Replacing residues in a nanobody against a bacterial thiaminase-2/PQQC domain protein

The target is a bacterial protein with a thiaminase-2/PQQC domain, and the binder is a 126-residue nanobody. Every structure and outcome here comes from computer prediction, and none from measurement.

Target sequence: MYALLFAEPVLDRDVVRVGTREGIFSSPLIRACAHGDREAIRALLIGFWPFVQAFERAIDQRVGHLPLRPLVERFGQSRVKTFFSEARDAVREMKEEEGSHALLWVAGAKELGIDLNTDHYPQLSSIENLIQASTSEDPVEFFSWLAGVEYLAEELSAYLCHAPAFTRAFPSGRWIWGEAHNAHDHHGPSHLEIDEDLARAYHPSNDPEIVGATMTANIRRCIQLFDRAATQIQDTLAQSEKVS

Starting nanobody: QVQLVESGGGSVQAGGSLRLSCAASGNISSFKTVGWFRQAPGKEREGVAALLIKYGVAYYADSVKGRFTVSLDNAKNTVYLQMNSLKPEDTALYYCAAAKYAKYEGLYEPEGYDYWGQGTQVTVSA

The two are predicted to dock like this:
């Protein structure tokens, strides 16, 4: 089980959560989903699916290429041998959980009779940007980005799963993908804690203010790319010509 | 070492029903996914159904959708495959399989599963 290297966080997590929540509340697409708008819910599930689908692979690609040298230089060879094994196991476990989460997205779409075949829909540049951002070769950027995605998933799911008009759209009365992101059955550090710890471990500075500023900037970029994707999804998929 | 044992196979006329059982020797909830596969003579093994254990969510291949149902009995440590409206094309050796990790890619592929039973024969006559 992964043990955190750092006892104290470098992020003000409450401030990050407020900023993430504000990004979500400013999205007309997400607000329409919360009010039970079926075209908005369909657009959400179709539009973000290529990112959800690609996210497991993006994590897997990066896990195999995590560099050892910066960690050995900072922590010494003996400590890195144990830590790196635990870090790889933790990131692999996160990847495998994201595979489960993709299946839950599919299950939710199937409850609503939604076809997720990407050949049937336009490719969205904003979604390609989200996918590309998930492939950073810089571990500080990568784990900061992962943290941003985890903050977004948590806040989005908390908002929508507690919106009765949204959950009633599903025959089961629940959105199981969102519930999986709200579960508190973790017995070790959260994905957010792991991402922050690894971003800090790889950051060349020991100054927590510099590390925190770097991570906050990357997380804000993640929120901005999500907002652009939600806007493009709404403009392209939710405002499509209605069948007459 | 977890062992999977299928049972409940047999012969039935088209339109009939059978229920297969997959009993695990260890704790079946330690797995993320249980899948059902079948292999007809001269054909490759194909996935027909899967269950994501933690969430109770089932998935079905198009050829069996609406006719087959997967369920779990935690108390008996057993996964079931209820097969209704059986067709001669359903004739095959049926296997259960389990995986420690869930994967979107390969849910219906044998390579996605770590543990296998020995199989139980289902024969559907016209």
């Amino acid at each position: 089980m992964y043990a955190l290297l750092f006892a104290e966080p470098v992020l003000d997590r409450d401030v990050v959560r407020v900023g993430t929540r504000e990004g979500i509340f400013s999205s007309p697409l997400i607000r329409a989903c919360a009010h039970g708008d079926r075209e908005a819910i369909r657009a959400l599930l179709i539009g973000f699916w290529p990112f959800v689908q690609a996210f497991e692979r993006a994590i897997d690609q990066r896990v195999g290429h995590l560099p050892l040298r910066p960690l050995v230089e900072r922590f010494g060879q003996s400590r890195v041998k144990t830590f790196f094994s635990e870090a790889r196991d933790a990131v692999r476990e996160m990847k495998e959980e994201e595979g489960s989460h993709a299946l839950l997205w599919v299950a939710g779409a199937k409850e609503l009779g939604i076809d997720l075949n990407t050949d049937h829909y336009p490719q969205l540049s904003s979604i390609e940007n989200l996918i590309q951002a998930s492939t950073s070769e810089d571990p500080v950027e990568f784990f900061s980005w992962l943290a941003g995605v985890e903050y977004l998933a948590e806040e989005l799911s908390a908002y929508l799963c507690h919106a009765p008009a949204f959950t009633r759209a599903f025959p089961s009365g629940r959105w199981i993908w969102g519930e999986a992101h709200n579960a508190h059955d973790h017995h070790g550090p959260s994905h957010l804690e792991i991402d922050e710890d690894l971003a800090r471990a790889y950051h060349p500075s020991n100054d927590p203010e510099i590390v925190g500023a770097t991570m906050t900037a990357n997380i804000r970029r993640c929120i901005q790319l999500f907002d652009r994707a939600a806007t493009q999804i709404q403009d392209t998929l939710a405002q499509s010509e209605k069948v007459s | 070492q977890v062992q999977l044992v299928e049972s409940g196979g047999g012969s039935v006329q088209a339109g009939g029903s059978l229920r297969l059982s997959c009993a695990a020797s260890g704790n079946i909830s330690s797995f993320k996914t249980v899948g059902w596969f079948r292999q007809a003579p001269g054909k490759e093994r194909e996935g027909v159904a899967a269950l994501l254990i933690k969430y109770g969510v089932a998935y079905y291949a198009d050829s069996v959708k609406g006719r087959f149902t997967v369920s779990l009995d935690n108390a008996k440590n057993t996964v079931y495959l209820q097969m209704n409206s059986l067709k001669p094309e359903d004739t095959a050796l049926y296997y259960c399989a389990a995986a420690k990790y869930a994967k979107y890619e390969g849910l219906y592929e044998p390579e996605g599963y770590d543990y296998w039973g020995q199989g139980t024969q289902v024969t559907v006559s016209a």

Numbering runs sequentially along each chain, not by an antibody scheme. The target's site is largely helical. It offers a nonpolar patch that includes W49, L103, L104, V106 and A107, along with polar residues such as Q53, R57, E93, E96 and S100. The starting nanobody meets it through the CDR2 and CDR3 loops. Each trial makes replacements in the best design so far and is compared with that design.

Trial 1 makes Y55→I in CDR2, with A102→F and K103→I in CDR3. The variant is far inferior by the score, with no reliable binding pose predicted. Binder Y55 originally rests against target L104, I176 and A180, binder A102 lies against target S100, and binder K103 only grazes the target. Isoleucine may cover less than the ring did, or phenylalanine may crowd S100, but this trial cannot separate the causes.

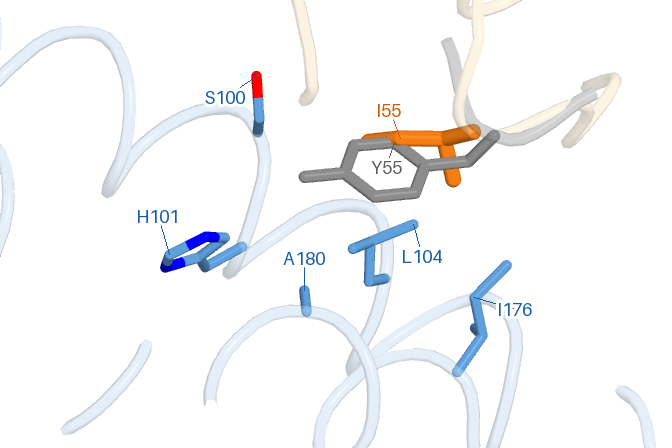
Y55→I laid onto the earlier pose near target L104, I176 and A180, with the old side chain gray, the new one orange and target residues blue. Dashes in these pictures mark polar contacts in a single prediction; a bond that most other predictions lack is treated as absent in the text.

Trial 2 tries Y59→E alone, in CDR2. The predicted effect is strongly negative, and the model no longer places the nanobody with confidence. The tyrosine packs against target L103 and hydrogen-bonds to its backbone. Glutamate is shorter, charged and normally unable to donate a hydrogen bond, so it probably fills neither role.

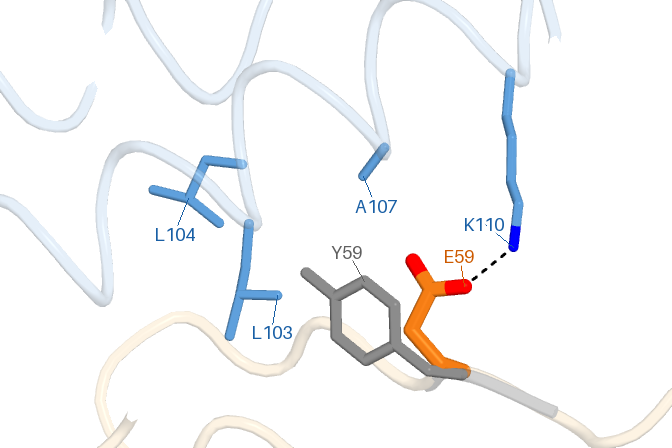
Y59→E near target L103, L104, A107 and K110.

Trial 3 pairs Y55→S with A102→P. By the score, the pair is much inferior, leaving the pose uncertain. Serine offers little to the nonpolar target surface that the tyrosine covered, while proline restricts the loop backbone beside target S100. Either could be responsible.

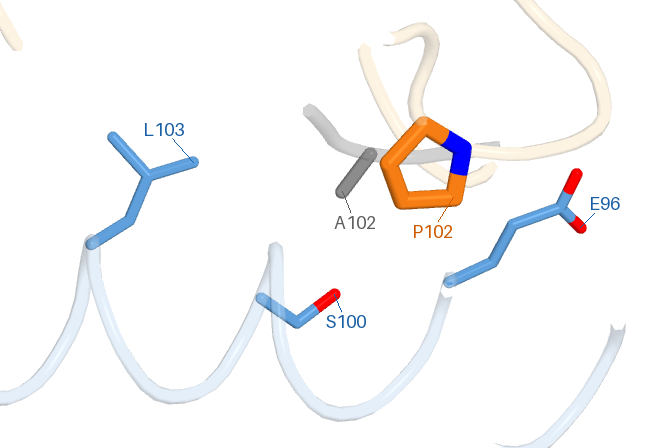
A102→P laid onto the earlier pose near target E96, S100 and L103.

Trial 4 combines L52→Q, K103→G and Y104→S. These have a large negative predicted effect, and no dependable pose emerges. Binder L52 had contacted target L103 and L104, and binder Y104 had contacted target W49, L103 and V106. Two substantial side chains on the nonpolar patch thus give way to polar ones, and glycine may also loosen CDR3.

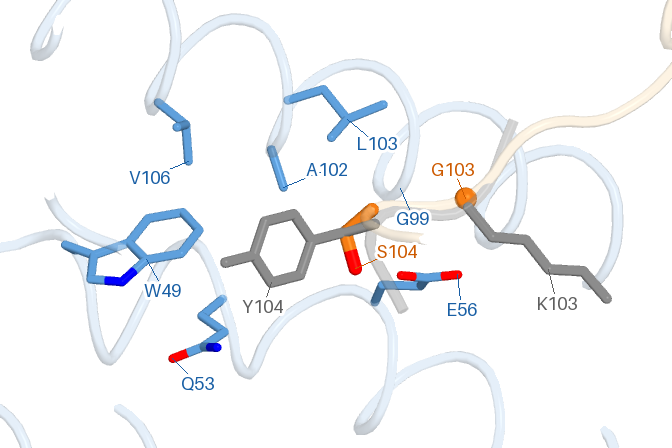
Y104→S and K103→G near target W49, E56, L103 and V106.

Trial 5 introduces K54→R and A102→Q. The result is far inferior by the score, again without a trustworthy pose. Binder K54 forms a salt bridge with target D185, which arginine could in principle preserve. That points tentatively to the bulkier glutamine beside target S100.

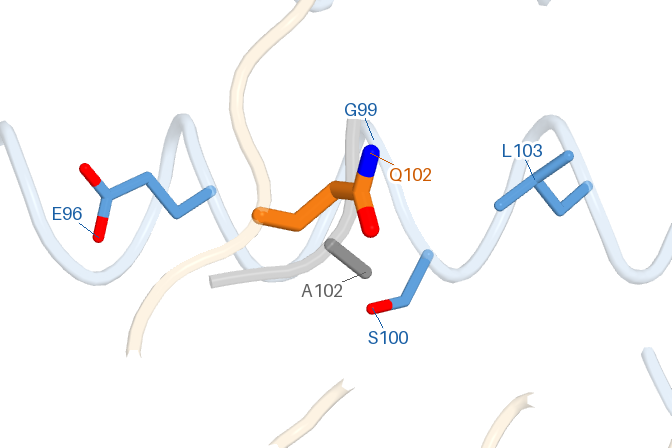
A102→Q laid onto the earlier pose near target E96, G99, S100 and L103.

Trial 6 changes two neighbors, K54→Y and Y55→F. The predicted effect is sharply negative, and the nanobody's placement is unresolved. The first replacement removes the charge that paired with target D185. The second keeps a ring for the surface around target L104 but removes its hydroxyl. Their separate costs are unknown.

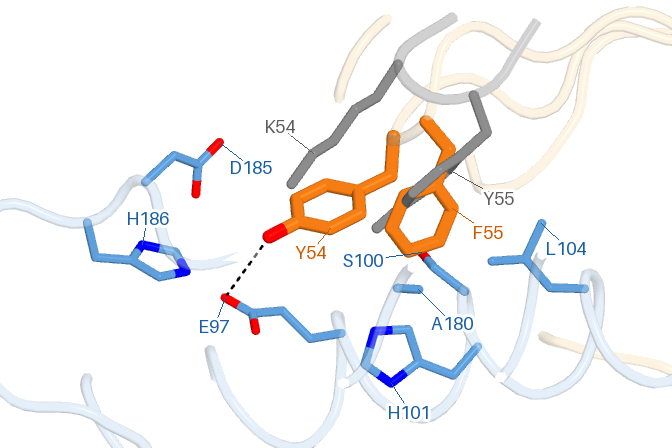
Y55→F and K54→Y near target L104, A180 and D185.

Trial 7 makes Y55→W and Y101→T. This variant is superior by the score and becomes the best design so far. Tryptophan covers the same target L104, I176 and A180 as tyrosine, and threonine still rests against target E96, so position 101 evidently needs no ring. Binder framework residue K65 also no longer sits close to target K110. Relief of that like-charge repulsion may help, but neither replacement can be credited alone.

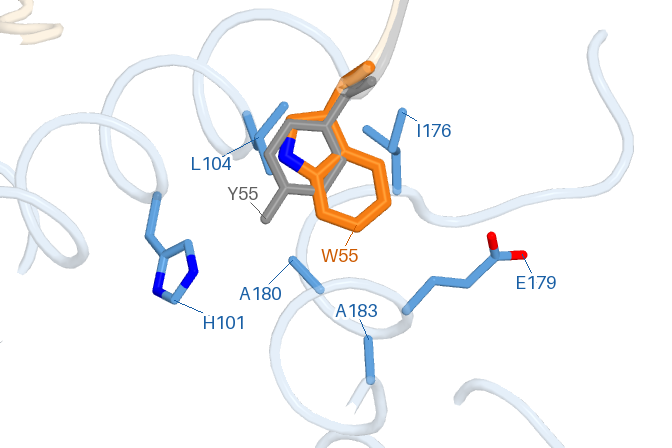
Y55→W near target L104, I176 and A180.

Trial 8 applies L52→I, W55→F and Y104→F to that design. The predicted effect is heavily negative, with no convincing pose. All three are conservative replacements on the target's nonpolar surface around L103 and L104, so the old contacts do not readily explain it. Exact shape, or the polar groups on the original rings, may matter.

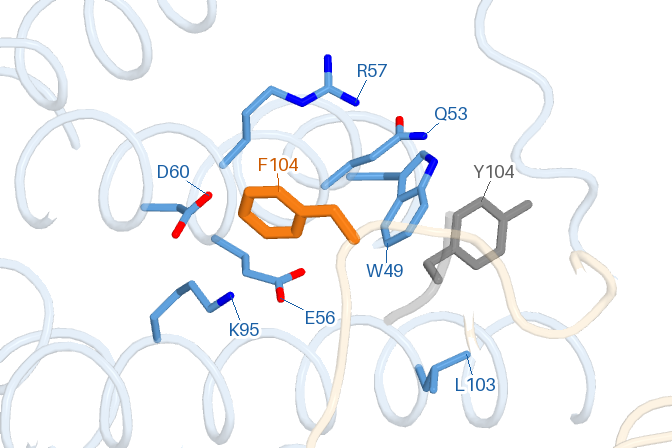
Y104→F laid onto the earlier pose near target W49, Q53 and L103.

Trial 9 alters CDR3 with A102→V, Y104→F and E105→Q. The score marks it as greatly inferior, and the pose is in doubt. In the best design so far, binder A102 lies close enough to target S100 for their backbones to hydrogen-bond, an arrangement a branched valine might disturb. Phenylalanine drops the tyrosine hydroxyl, and glutamine removes the charge that bridged to target R57.

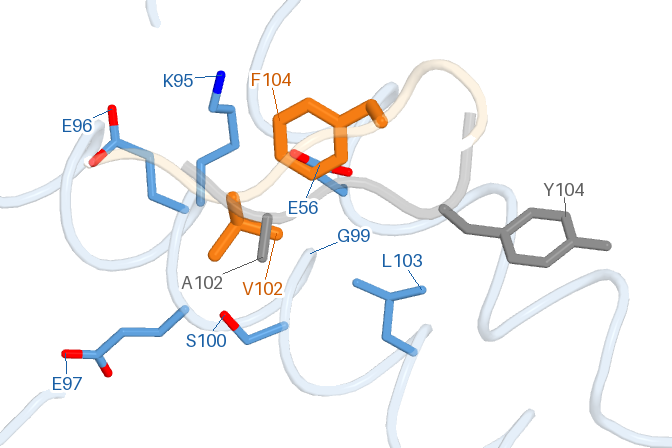
Y104→F and A102→V laid onto the earlier pose near target E96, S100 and L103.

Trial 10 makes K32→R in CDR1, along with W55→Y and K103→Y. The predicted effect is positive, and all three carry forward alongside T101. Where binder K32 only brushed the target, arginine forms a salt bridge with target E93, packs against E96 and hydrogen-bonds to S100. Its broad, positively charged tip suits this acidic stretch. Binder Y103 makes little contact, but replaces a lysine that packed against target E56 uncomfortably near target K95. The restored binder Y55 keeps target L104 and A180 while giving up I176.

Elsewhere, binder L52 gains contact with target S100, binder K54 pairs with target E97, and binder E105 hydrogen-bonds to target Q53. The arginine is a plausible source of the gain, though it is not tested alone.

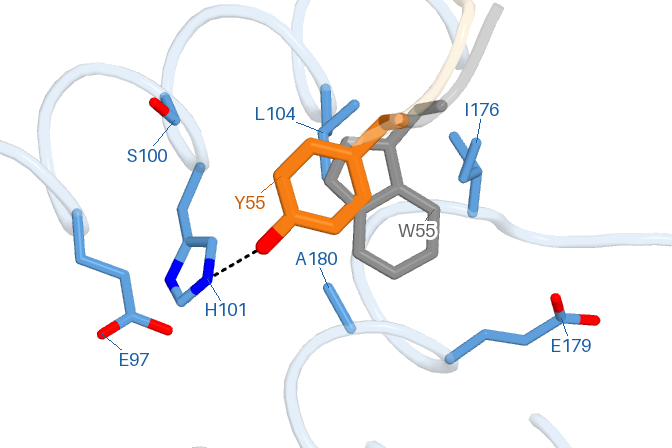
W55→Y near target L104, I176 and A180.

Trial 11 brings together L52→T, A102→M and E105→Y. This set is far inferior by the score and yields no credible pose. Threonine has less surface than leucine to offer target S100, L103 and L104, and methionine adds bulk beside S100. Tyrosine cannot reproduce the glutamate's salt bridge with target R57 and may also disrupt its hydrogen bond to Q53.

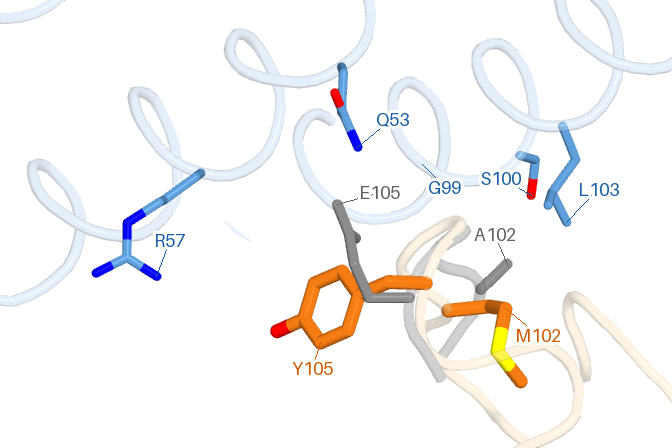
A102→M and E105→Y near target Q53, R57 and S100.

Trial 12 makes the single replacement T101→S. It is superior by the score, so serine stays. Threonine merely packed against target E96, whereas serine hydrogen-bonds to it. Both carry a hydroxyl, but losing the methyl group probably lets that hydroxyl turn toward the glutamate.

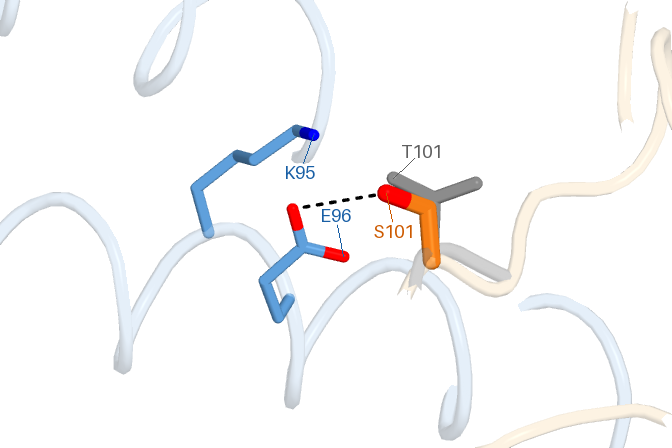
T101→S near target K95 and E96.

Trial 13 combines Y59→D with S101→V. The predicted effect is severely negative, and the binding position becomes uncertain. Aspartate is poorly suited to replace a tyrosine that now packs against target L103 and A107 while bonding to the L103 backbone. Valine has no hydroxyl for target E96.

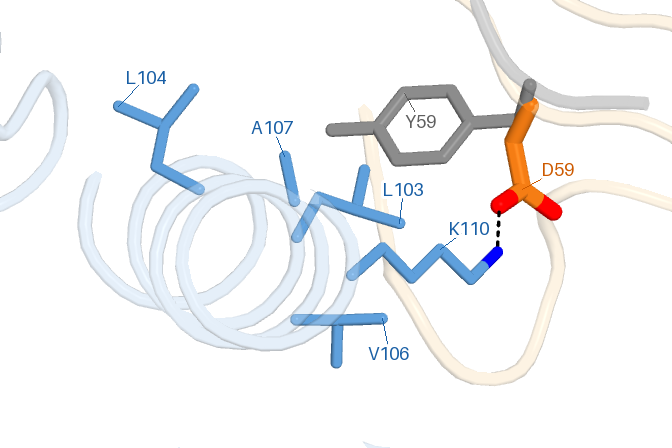
Y59→D near target L103, A107 and K110.

Trial 14 tries Y59→I with Y108→D. By the score it is much inferior, and no pose is well supported. Isoleucine is nonpolar but cannot make the tyrosine's hydrogen bond to target L103, which suggests that hydrophobicity alone is insufficient. However, binder Y108, despite lacking consistent target contact, could be helping to shape CDR3.

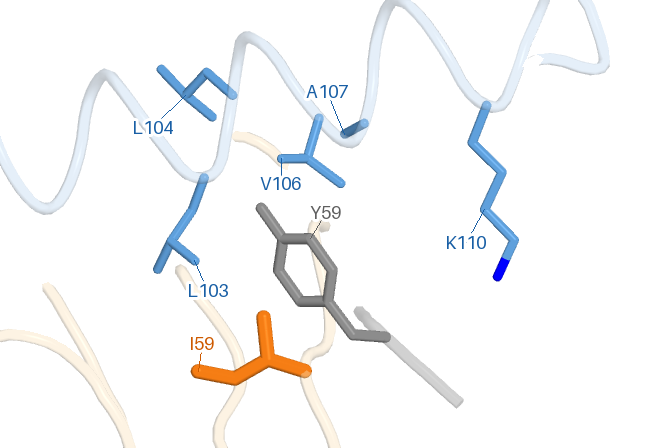
Y59→I near target L103, L104 and A107.

Trial 15 tests S101→G alone. Its predicted effect is strongly negative, although the nanobody still has a modelled pose. The hydrogen bond to target E96 shrinks to a marginal contact. Binder R32 trades target E93 for salt bridges with E56 and E96 and a hydrogen bond to the E96 backbone, while binder E105 and L107 lose their packing against target Q53 and L103, respectively. The new bridges do not compensate, suggesting that a side chain at 101 helps hold the loop in place.

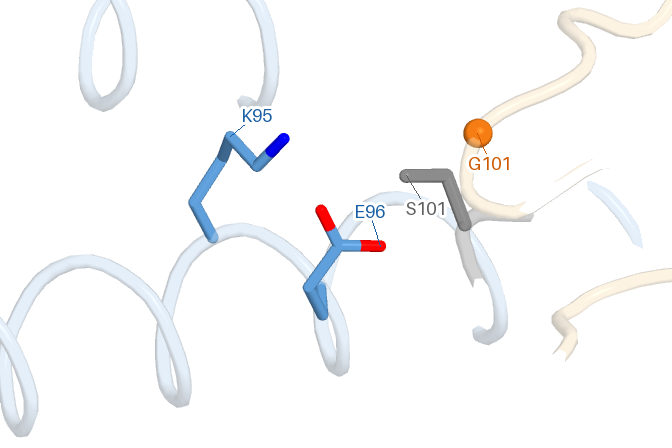
S101→G near target K95 and E96.

Trial 16 makes S29→N, G56→E and V57→I. The variant is far inferior by the score. Binder positions 29 and 56 have no lasting target contact before or after, while the isoleucine packs against target A107, which valine only grazed. A few other contacts appear, but binder Y59 loses target A107, binder S101 loses its bond to target E96, and binder E105 stops packing against target Q53. Isoleucine may displace the tyrosine, or losing glycine may strain CDR2; the contacts do not settle it.

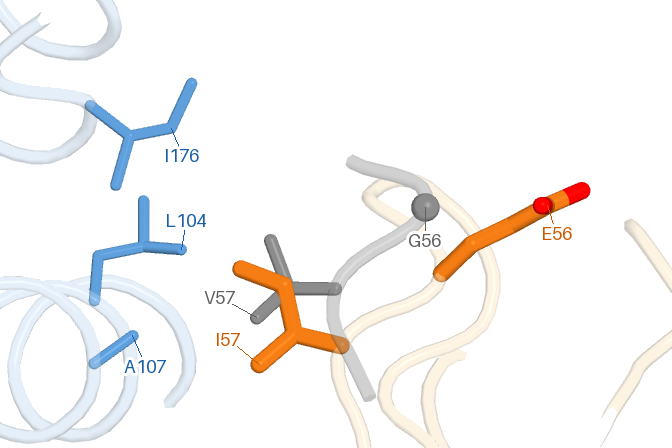
V57→I and G56→E near target L104, A107 and I176.

The best design overall comes from trial 12. It differs from the start by K32→R, Y101→S and K103→Y, is far superior by the score, and has a confidently predicted interface.

Final nanobody: QVQLVESGGGSVQAGGSLRLSCAASGNISSFRTVGWFRQAPGKEREGVAALLIKYGVAYYADSVKGRFTVSLDNAKNTVYLQMNSLKPEDTALYYCAAAKSAYYEGLYEPEGYDYWGQGTQVTVSA

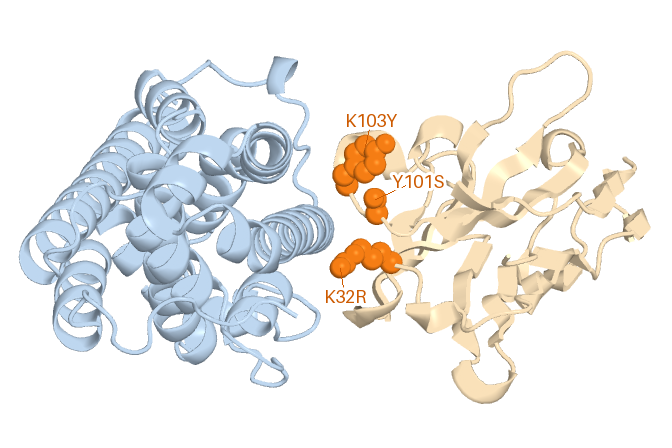
The final complex, with the target pale blue, the nanobody pale orange and the side chains that differ from the start as orange spheres.

For this target, the predictions favor nonpolar packing flanked by well-placed polar contacts. Binder L52, Y59, Y104 and L107 surround target L103, with tyrosine at 59 also bonding to its backbone. Tyrosine or tryptophan at binder position 55 covers target L104 and A180. On the polar side, the favored pairs are binder R32 with target E93, binder S101 with target E96, and binder E105 with target Q53 and R57. Alanine appears to suit binder position 102, close against target S100.

The clearest replacements to avoid are glutamate at binder position 59 and glycine at 101, each predicted to be harmful alone. Larger residues at 102, phenylalanine or smaller residues at 55 and 104, loss of leucine at 52 and loss of the charge at 105 also look unfavorable, although they are tested only in combination with other changes.